Student: The target is a bacterial type II toxin-antitoxin system toxin of the RelE/ParE family: MERLPKVVHNRISNRILSLENNPRPKGAKKLSARDEYRLRVGNYRILYTVSDSESAVTIIAVGHRREVYR

The starting binder is a nanobody: QVQLVESGGGLVQAGGSLRLSCAASGRTSSLFAMGWFRQAQGKEREFVATIVLIIDKTYYTNSVKGRFTISRDDATNTVYLQMNSLKPEDTAIYYCAAAKRFTLKLYSGASKYDYWGQGTQVTVSS

Here is the predicted structure of the unmutated complex.
């Protein structure tokens, strides 16, 4: 099981948790008609989906841009 | 795809401690969260604690905060629940659970977990 590098950990964690109240923030790129989104944090990417019916955000992948292919 | 095996349950006196282990095998790189639920006789399964693996964020139900600690060992793909200051009310079958995805605000919902262990009994006598 992998951990995020310490230098980016807090930034990525805070960005993920902020999606709870703002699921489509500035900088989020919609990847498909299925409400899939990509958010960049430096060289890292957060891949997630939004369910408006559940008022919920689901994190699918977090990782370095070379390891997250979306 | 993922198998979870719990261990460490047993009988303990009130005020005592136990450490539960959950070893994950299979496609463990796909896991986003691992955690613990419990079910007392005659009650519904309830959330205890979870760890969001990639960001190392922990969540606890209020009744166990300060007494229980969830932790992980990446080398063995194992998650632990250290249970201190045990009370008779902690008596339950404890289930390890794992999720391929992590849904914000809904981390305590059993339906958001894809894989489950067989459970291990914890009994706290007064």
């Amino acid at each position: 099981m992998e951990r995020l590098p310490k230098v980016v950990h807090n930034r990525i964690s805070n960005r993920i948790l902020s999606l709870e109240n703002n699921p489509r923030p500035k900088g989020a790129k919609k990847l498909s008609a299925r409400d899939e989104y990509r958010l960049r944090v430096g060289n890292y990417r957060i891949l997630y989906t939004v369910s408006d019916s559940e008022s919920a955000v689901t994190i699918i992948a977090v990782g370095h841009r070379r390891e997250v292919y979306r | 795809q993922v198998q979870l095996v719990e261990s460490g349950g047993g009988l303990v006196q009130a005020g005592g401690s136990l450490r539960l282990s959950c070893a994950a095998s299979g496609r463990t790189s796909s896991l986003f969260a691992m955690g613990w639920f419990r079910q007392a006789q005659g009650k519904e399964r309830e959330f205890v604690a979870t760890i969001v693996l990639i960001i190392d964020k922990t969540y606890y139900t209020n009744s166990v905060k300060g007494r229980f600690t969830i932790s992980r060992d990446d080398a063995t793909n194992t998650v632990y629940l250290q249970m201190n200051s045990l009370k008779p009310e902690d008596t339950a079958i404890y289930y390890c659970a794992a999720a391929k995805r992590f849904t914000l605000k809904l981390y305590s919902g059993a339906s958001k977990y894809d894989y489950w262990g067989q459970g291990t009994q914890v009994t706290v006598s007064s």

How does it sit?

Tutor: Numbering each chain sequentially, the binder's CDR3 pairs backbones with the target strand at V57 and I59, and CDR1 covers that strand's continuation. CDR2 meets the target helix from H9 to I16, while the framework reaches the target's N-terminus. Every structure and binding outcome here is computed, and none is measured. We compare each design with the working design, the best so far.

Student: Binder L104 lies against target I16, L19, E20 and V57. Does L to Q at position 104 weaken or strengthen the association?

Tutor: It weakens the predicted association. Glutamine hydrogen-bonds to the backbone of target I16 and E20, but that apparently cannot repay the lost hydrophobic packing.

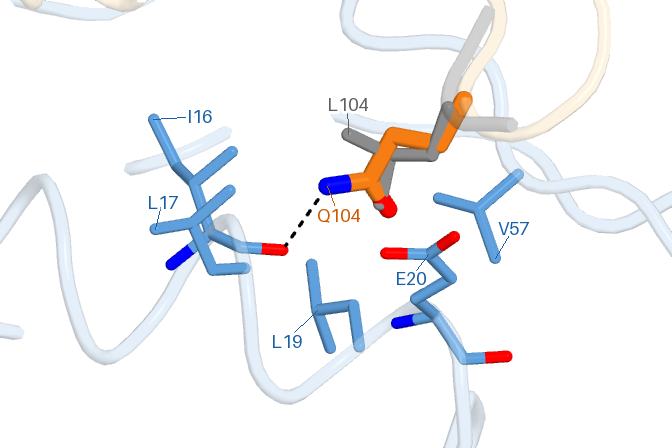
L to Q at position 104 beside target I16, L19, E20 and V57, with the old side chain gray, the new orange and target residues blue. Here and below, any dashes link polar atoms that lie close in one sampled model; the text counts only contacts that most of the models share.

Student: Binder L53 touches target M1, I55 meets the helix, and R101 touches target T58. How would you classify L to I at position 53, I to K at 55 and R to N at 101 together?

Tutor: Strongly detrimental in the prediction, with no reliable pose. Lysine may suit the helix poorly, but no replacement can be singled out.

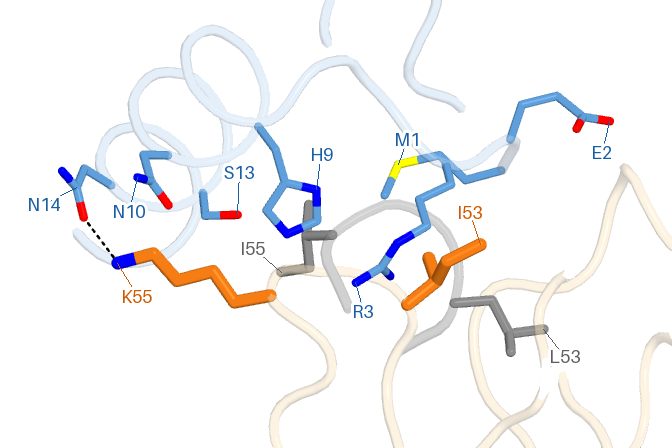
L to I at position 53 and I to K at 55, near target M1, H9 and S13.

Student: Binder F102 pairs backbones with target I59. Would F to I at position 102 disrupt binding?

Tutor: Yes, predicted binding suffers. The pairing survives and isoleucine touches I59, but CDR2 loses contacts with target L4, H9 and V62. The ring may help position the loops.

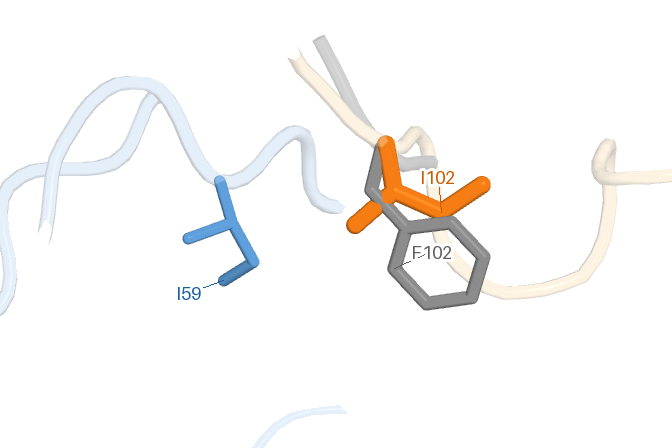
F to I at position 102, beside target I59.

Student: Binder F32 covers target I59 through V62, L53 touches M1, and L104 sits between helix and strand. Should F to W at position 32, L to K at 53 and L to R at 104 go into affinity maturation?

Tutor: No; they seem to undermine modelled binding severely, leaving the placement uncertain. Added bulk or charge at hydrophobic contacts could each be responsible.

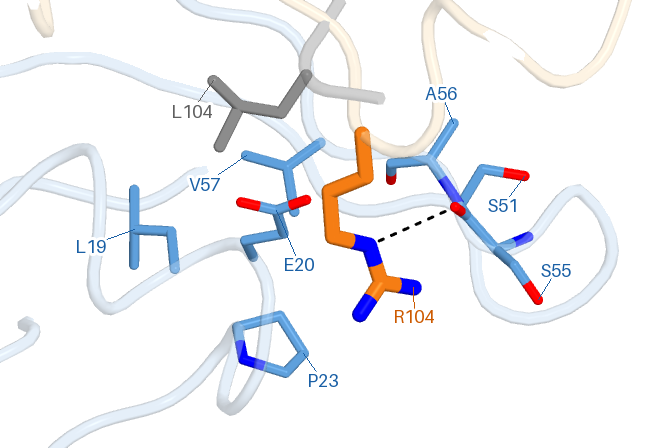
L to R at position 104, near target L19, E20 and V57.

Student: Back to binder F102, paired with target I59. Does F to N at position 102 weaken or strengthen the association?

Tutor: It greatly weakens the predicted association, and no dependable pose emerges. Asparagine offers the same backbone, so the large ring probably supports the arrangement.

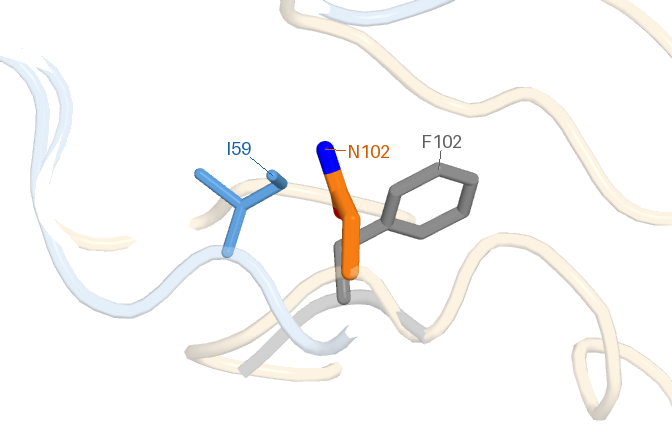
F to N at position 102, beside target I59.

Student: Binder I54 rests on target L4 and V62. Is I to M at position 54 enhancing, neutral or detrimental?

Tutor: Neutral, as computed. Methionine, also hydrophobic, keeps both partners. The starting design remains our working design.

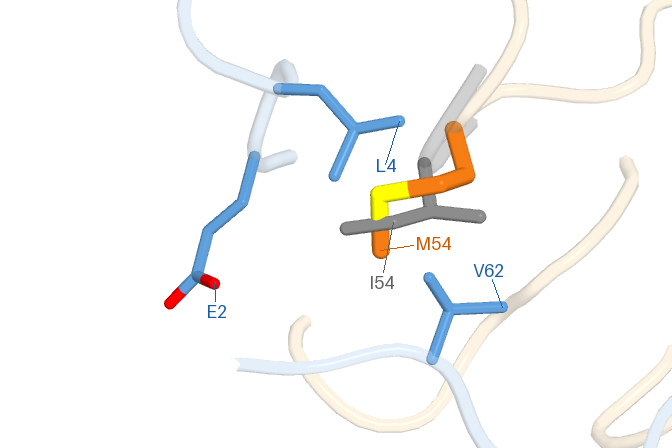
I to M at position 54, near target L4 and V62.

Student: Binder K105 leans on target E20. Would K to Y at position 105 disrupt binding?

Tutor: Yes, binding is predicted to fall. Tyrosine still touches E20, but binder L104 loses target I16. Removing a positive charge beside glutamate plausibly costs something too.

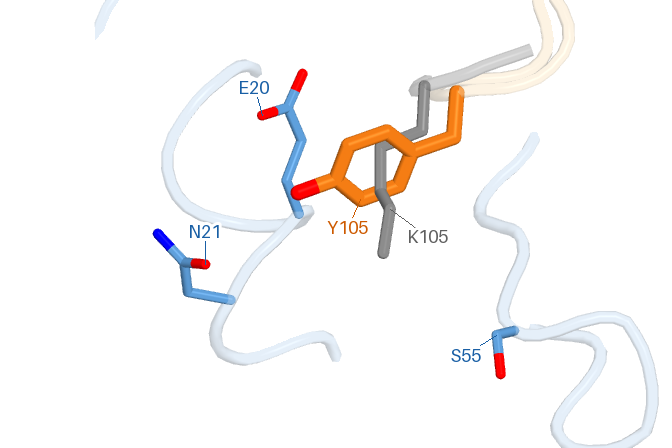
K to Y at position 105, near target E20 and N21.

Student: Binder I55 contacts target H9, S13 and I16, and F102 pairs with I59. Should I to V at position 55 with F to N at 102 go forward?

Tutor: No; modelled binding is far poorer, without a trustworthy pose. Asparagine does that alone, so we learn little about valine.

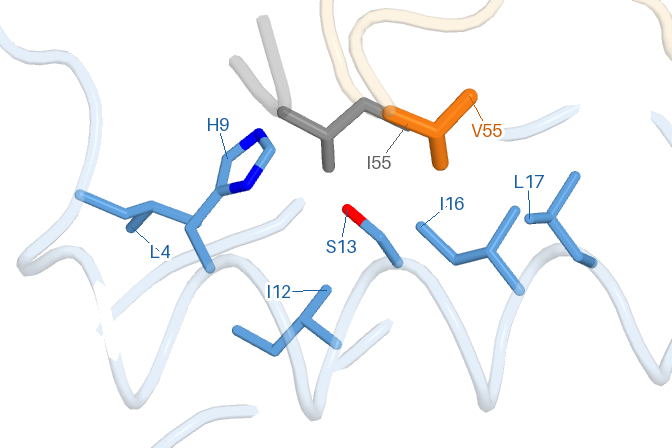
I to V at position 55, near target H9, S13 and I16.

Student: Binder R101 rests against target T58. Does R to T at position 101 weaken or strengthen the association?

Tutor: It strengthens the predicted association, and this becomes the working design. Threonine keeps the same partner, so contacts don't explain the gain. Perhaps a short, uncharged side chain fits beside the strand more easily.

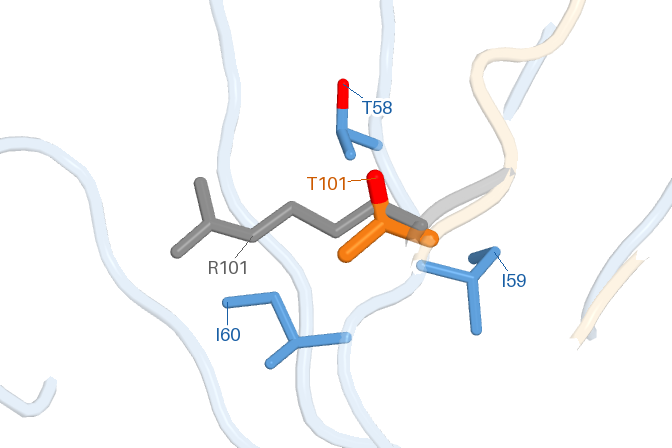
R to T at position 101, beside target T58, I59 and I60.

Student: Binder L53 touches target M1, and T103 hydrogen-bonds to target T58. How would you classify L to R at position 53 with T to P at 103?

Tutor: Strongly detrimental to computed affinity. Arginine still touches M1, but proline only grazes the strand, and the binder loses polar links to target E2 and R3. Proline lacks threonine's hydroxyl and backbone NH, a plausible cause, though arginine may contribute.

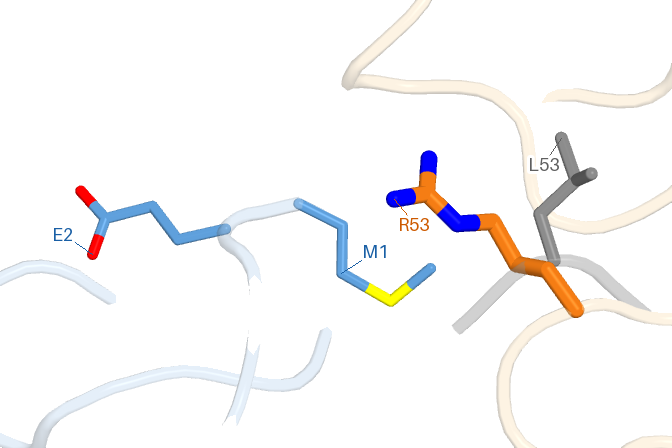
L to R at position 53, near target M1 and E2.

Student: Binder L106 now touches target E54 and A56. Would L to F at position 106 disrupt binding?

Tutor: No, predicted binding looks undisturbed. Phenylalanine keeps A56, while binder K112 loses its salt bridge to target E54, suggesting this edge is forgiving. We keep leucine.

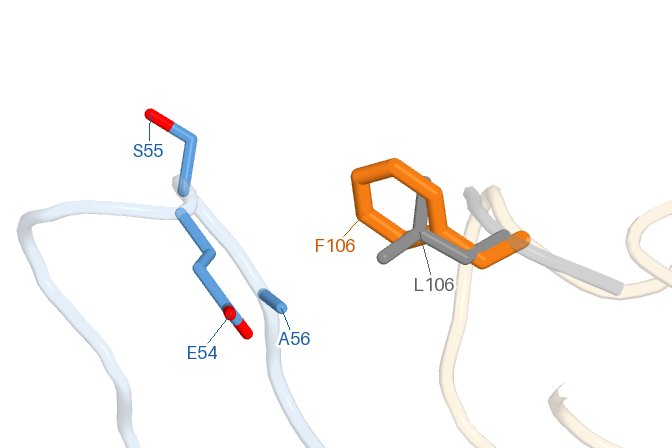
L to F at position 106, near target E54 and A56.

Student: Binder L53 touches target M1, I54 touches E2, L4 and V62, and F102 pairs with I59. Should L to F at position 53, I to V at 54 and F to Y at 102 go into affinity maturation?

Tutor: Yes; they seem to boost modelled binding, and all join the working design. Tyrosine preserves the ring and the pairing, binder F53 makes a backbone hydrogen bond to target H9, and V54 moves onto target M1. CDR1 gains backbone bonds to M1, while links to target E2 and R3 disappear. That rearrangement may explain the gain, but no replacement earns individual credit.

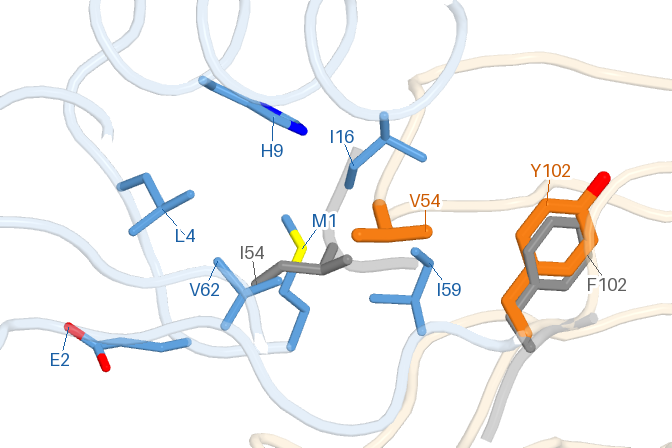
I to V at position 54 and F to Y at 102, near target M1, I59 and V62.

Student: Binder F32 now covers target M1, I59, I60 and A61. Does F to D at position 32 weaken or strengthen the association?

Tutor: It weakens it in the model. Aspartate hardly reaches I59 and I60, and is probably too short and charged for this nonpolar patch.

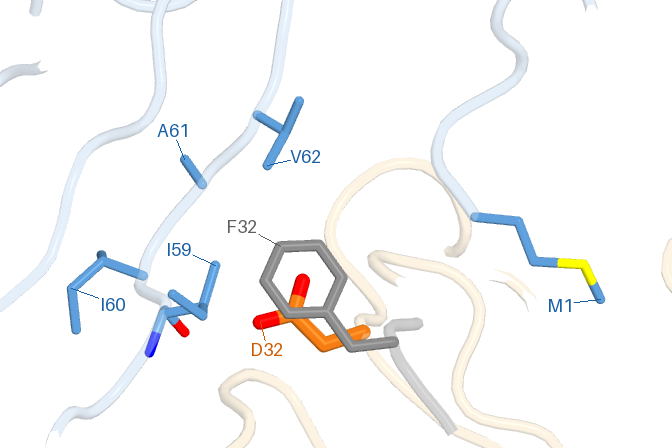
F to D at position 32, near target M1, I59, I60 and A61.

Student: Binder M34 has no consistent target contact, while K105 now forms a salt bridge with target E20. How would you classify M to V at position 34 with K to R at 105?

Tutor: Neutral for predicted affinity. Valine makes no lasting contact either, and arginine preserves the bridge, suggesting either positive residue serves. Neither replacement is kept.

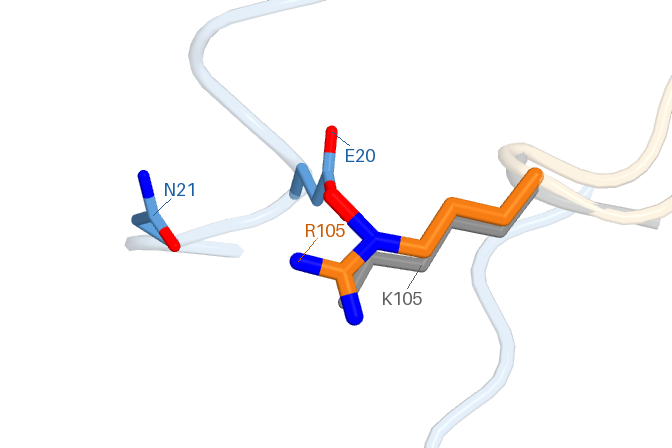
K to R at position 105, beside target E20 and N21.

Student: Binder L104 nestles among target I16, L19, E20, V57 and I59. Would L to D at position 104 disrupt binding?

Tutor: Yes, computed binding declines. Aspartate keeps the backbone pairing with V57 but gives up most hydrophobic contacts, and binder K105 loses its bridge. Repulsion from target E20 likely adds to the cost.

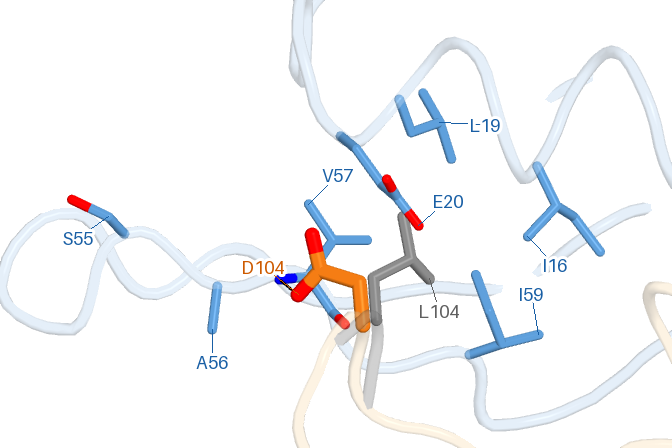
L to D at position 104, near target I16, L19, E20 and V57.

Student: Binder S30 only brushes target M1, while F32 covers M1 and I59 through A61. Should S to R at position 30 with F to L at 32 go forward?

Tutor: Yes; the pair seems to boost predicted binding and enters the working design. Arginine hydrogen-bonds to the backbone of target V68 and R70, while leucine keeps M1 and I59. Reaching the target's tail while staying hydrophobic at 32 may be the advantage, though their contributions cannot be separated.

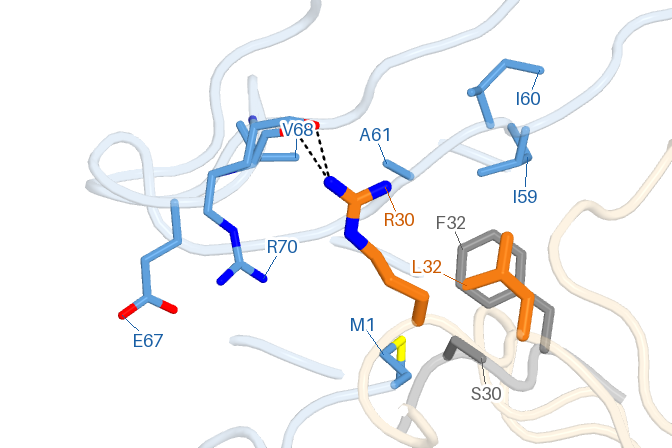
S to R at position 30 and F to L at 32, near target M1, I59, V68 and R70.

Student: Which design is best overall?

Tutor: That last one, predicted to bind far better than the start, with a confidently modelled interface. It carries R30, L32, F53, V54, T101 and Y102: QVQLVESGGGLVQAGGSLRLSCAASGRTSRLLAMGWFRQAQGKEREFVATIVFVIDKTYYTNSVKGRFTISRDDATNTVYLQMNSLKPEDTAIYYCAAAKTYTLKLYSGASKYDYWGQGTQVTVSS

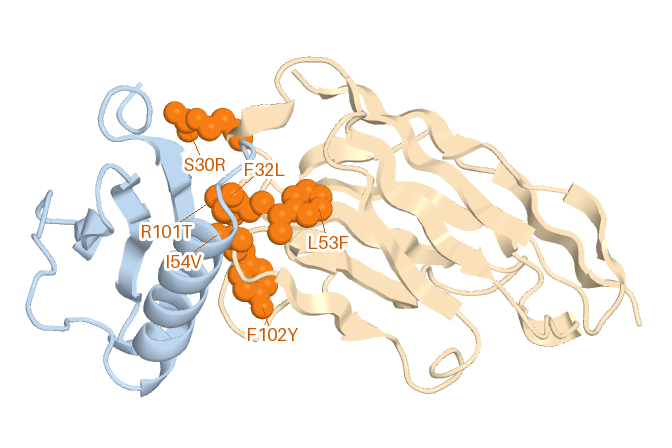
The final complex, with the target pale blue, the binder pale orange and side chains that differ from the start as orange spheres.

Student: So what does this target want from a binder?

Tutor: The predictions favor a CDR3 paired with the target strand at V57 and I59. On the binder, that goes with threonine over arginine at 101, an aromatic ring at 102, T103 bonding to target T58, leucine at 104 between helix and strand, and a positive residue at 105 facing target E20.

They also favor hydrophobic residues at binder positions 32 and 53 to 55, covering target M1, I59 and the helix, with the CDR1 backbone holding M1 and R30 reaching the target's tail. Support for R30, L32, F53, V54 and Y102 comes only from combinations.

They argue against aspartate at 32, glutamine or aspartate at 104, isoleucine or asparagine at 102, and tyrosine at 105. Proline at 103 and positive charges at 53 or 55 are also suspect, though each appears only alongside other replacements.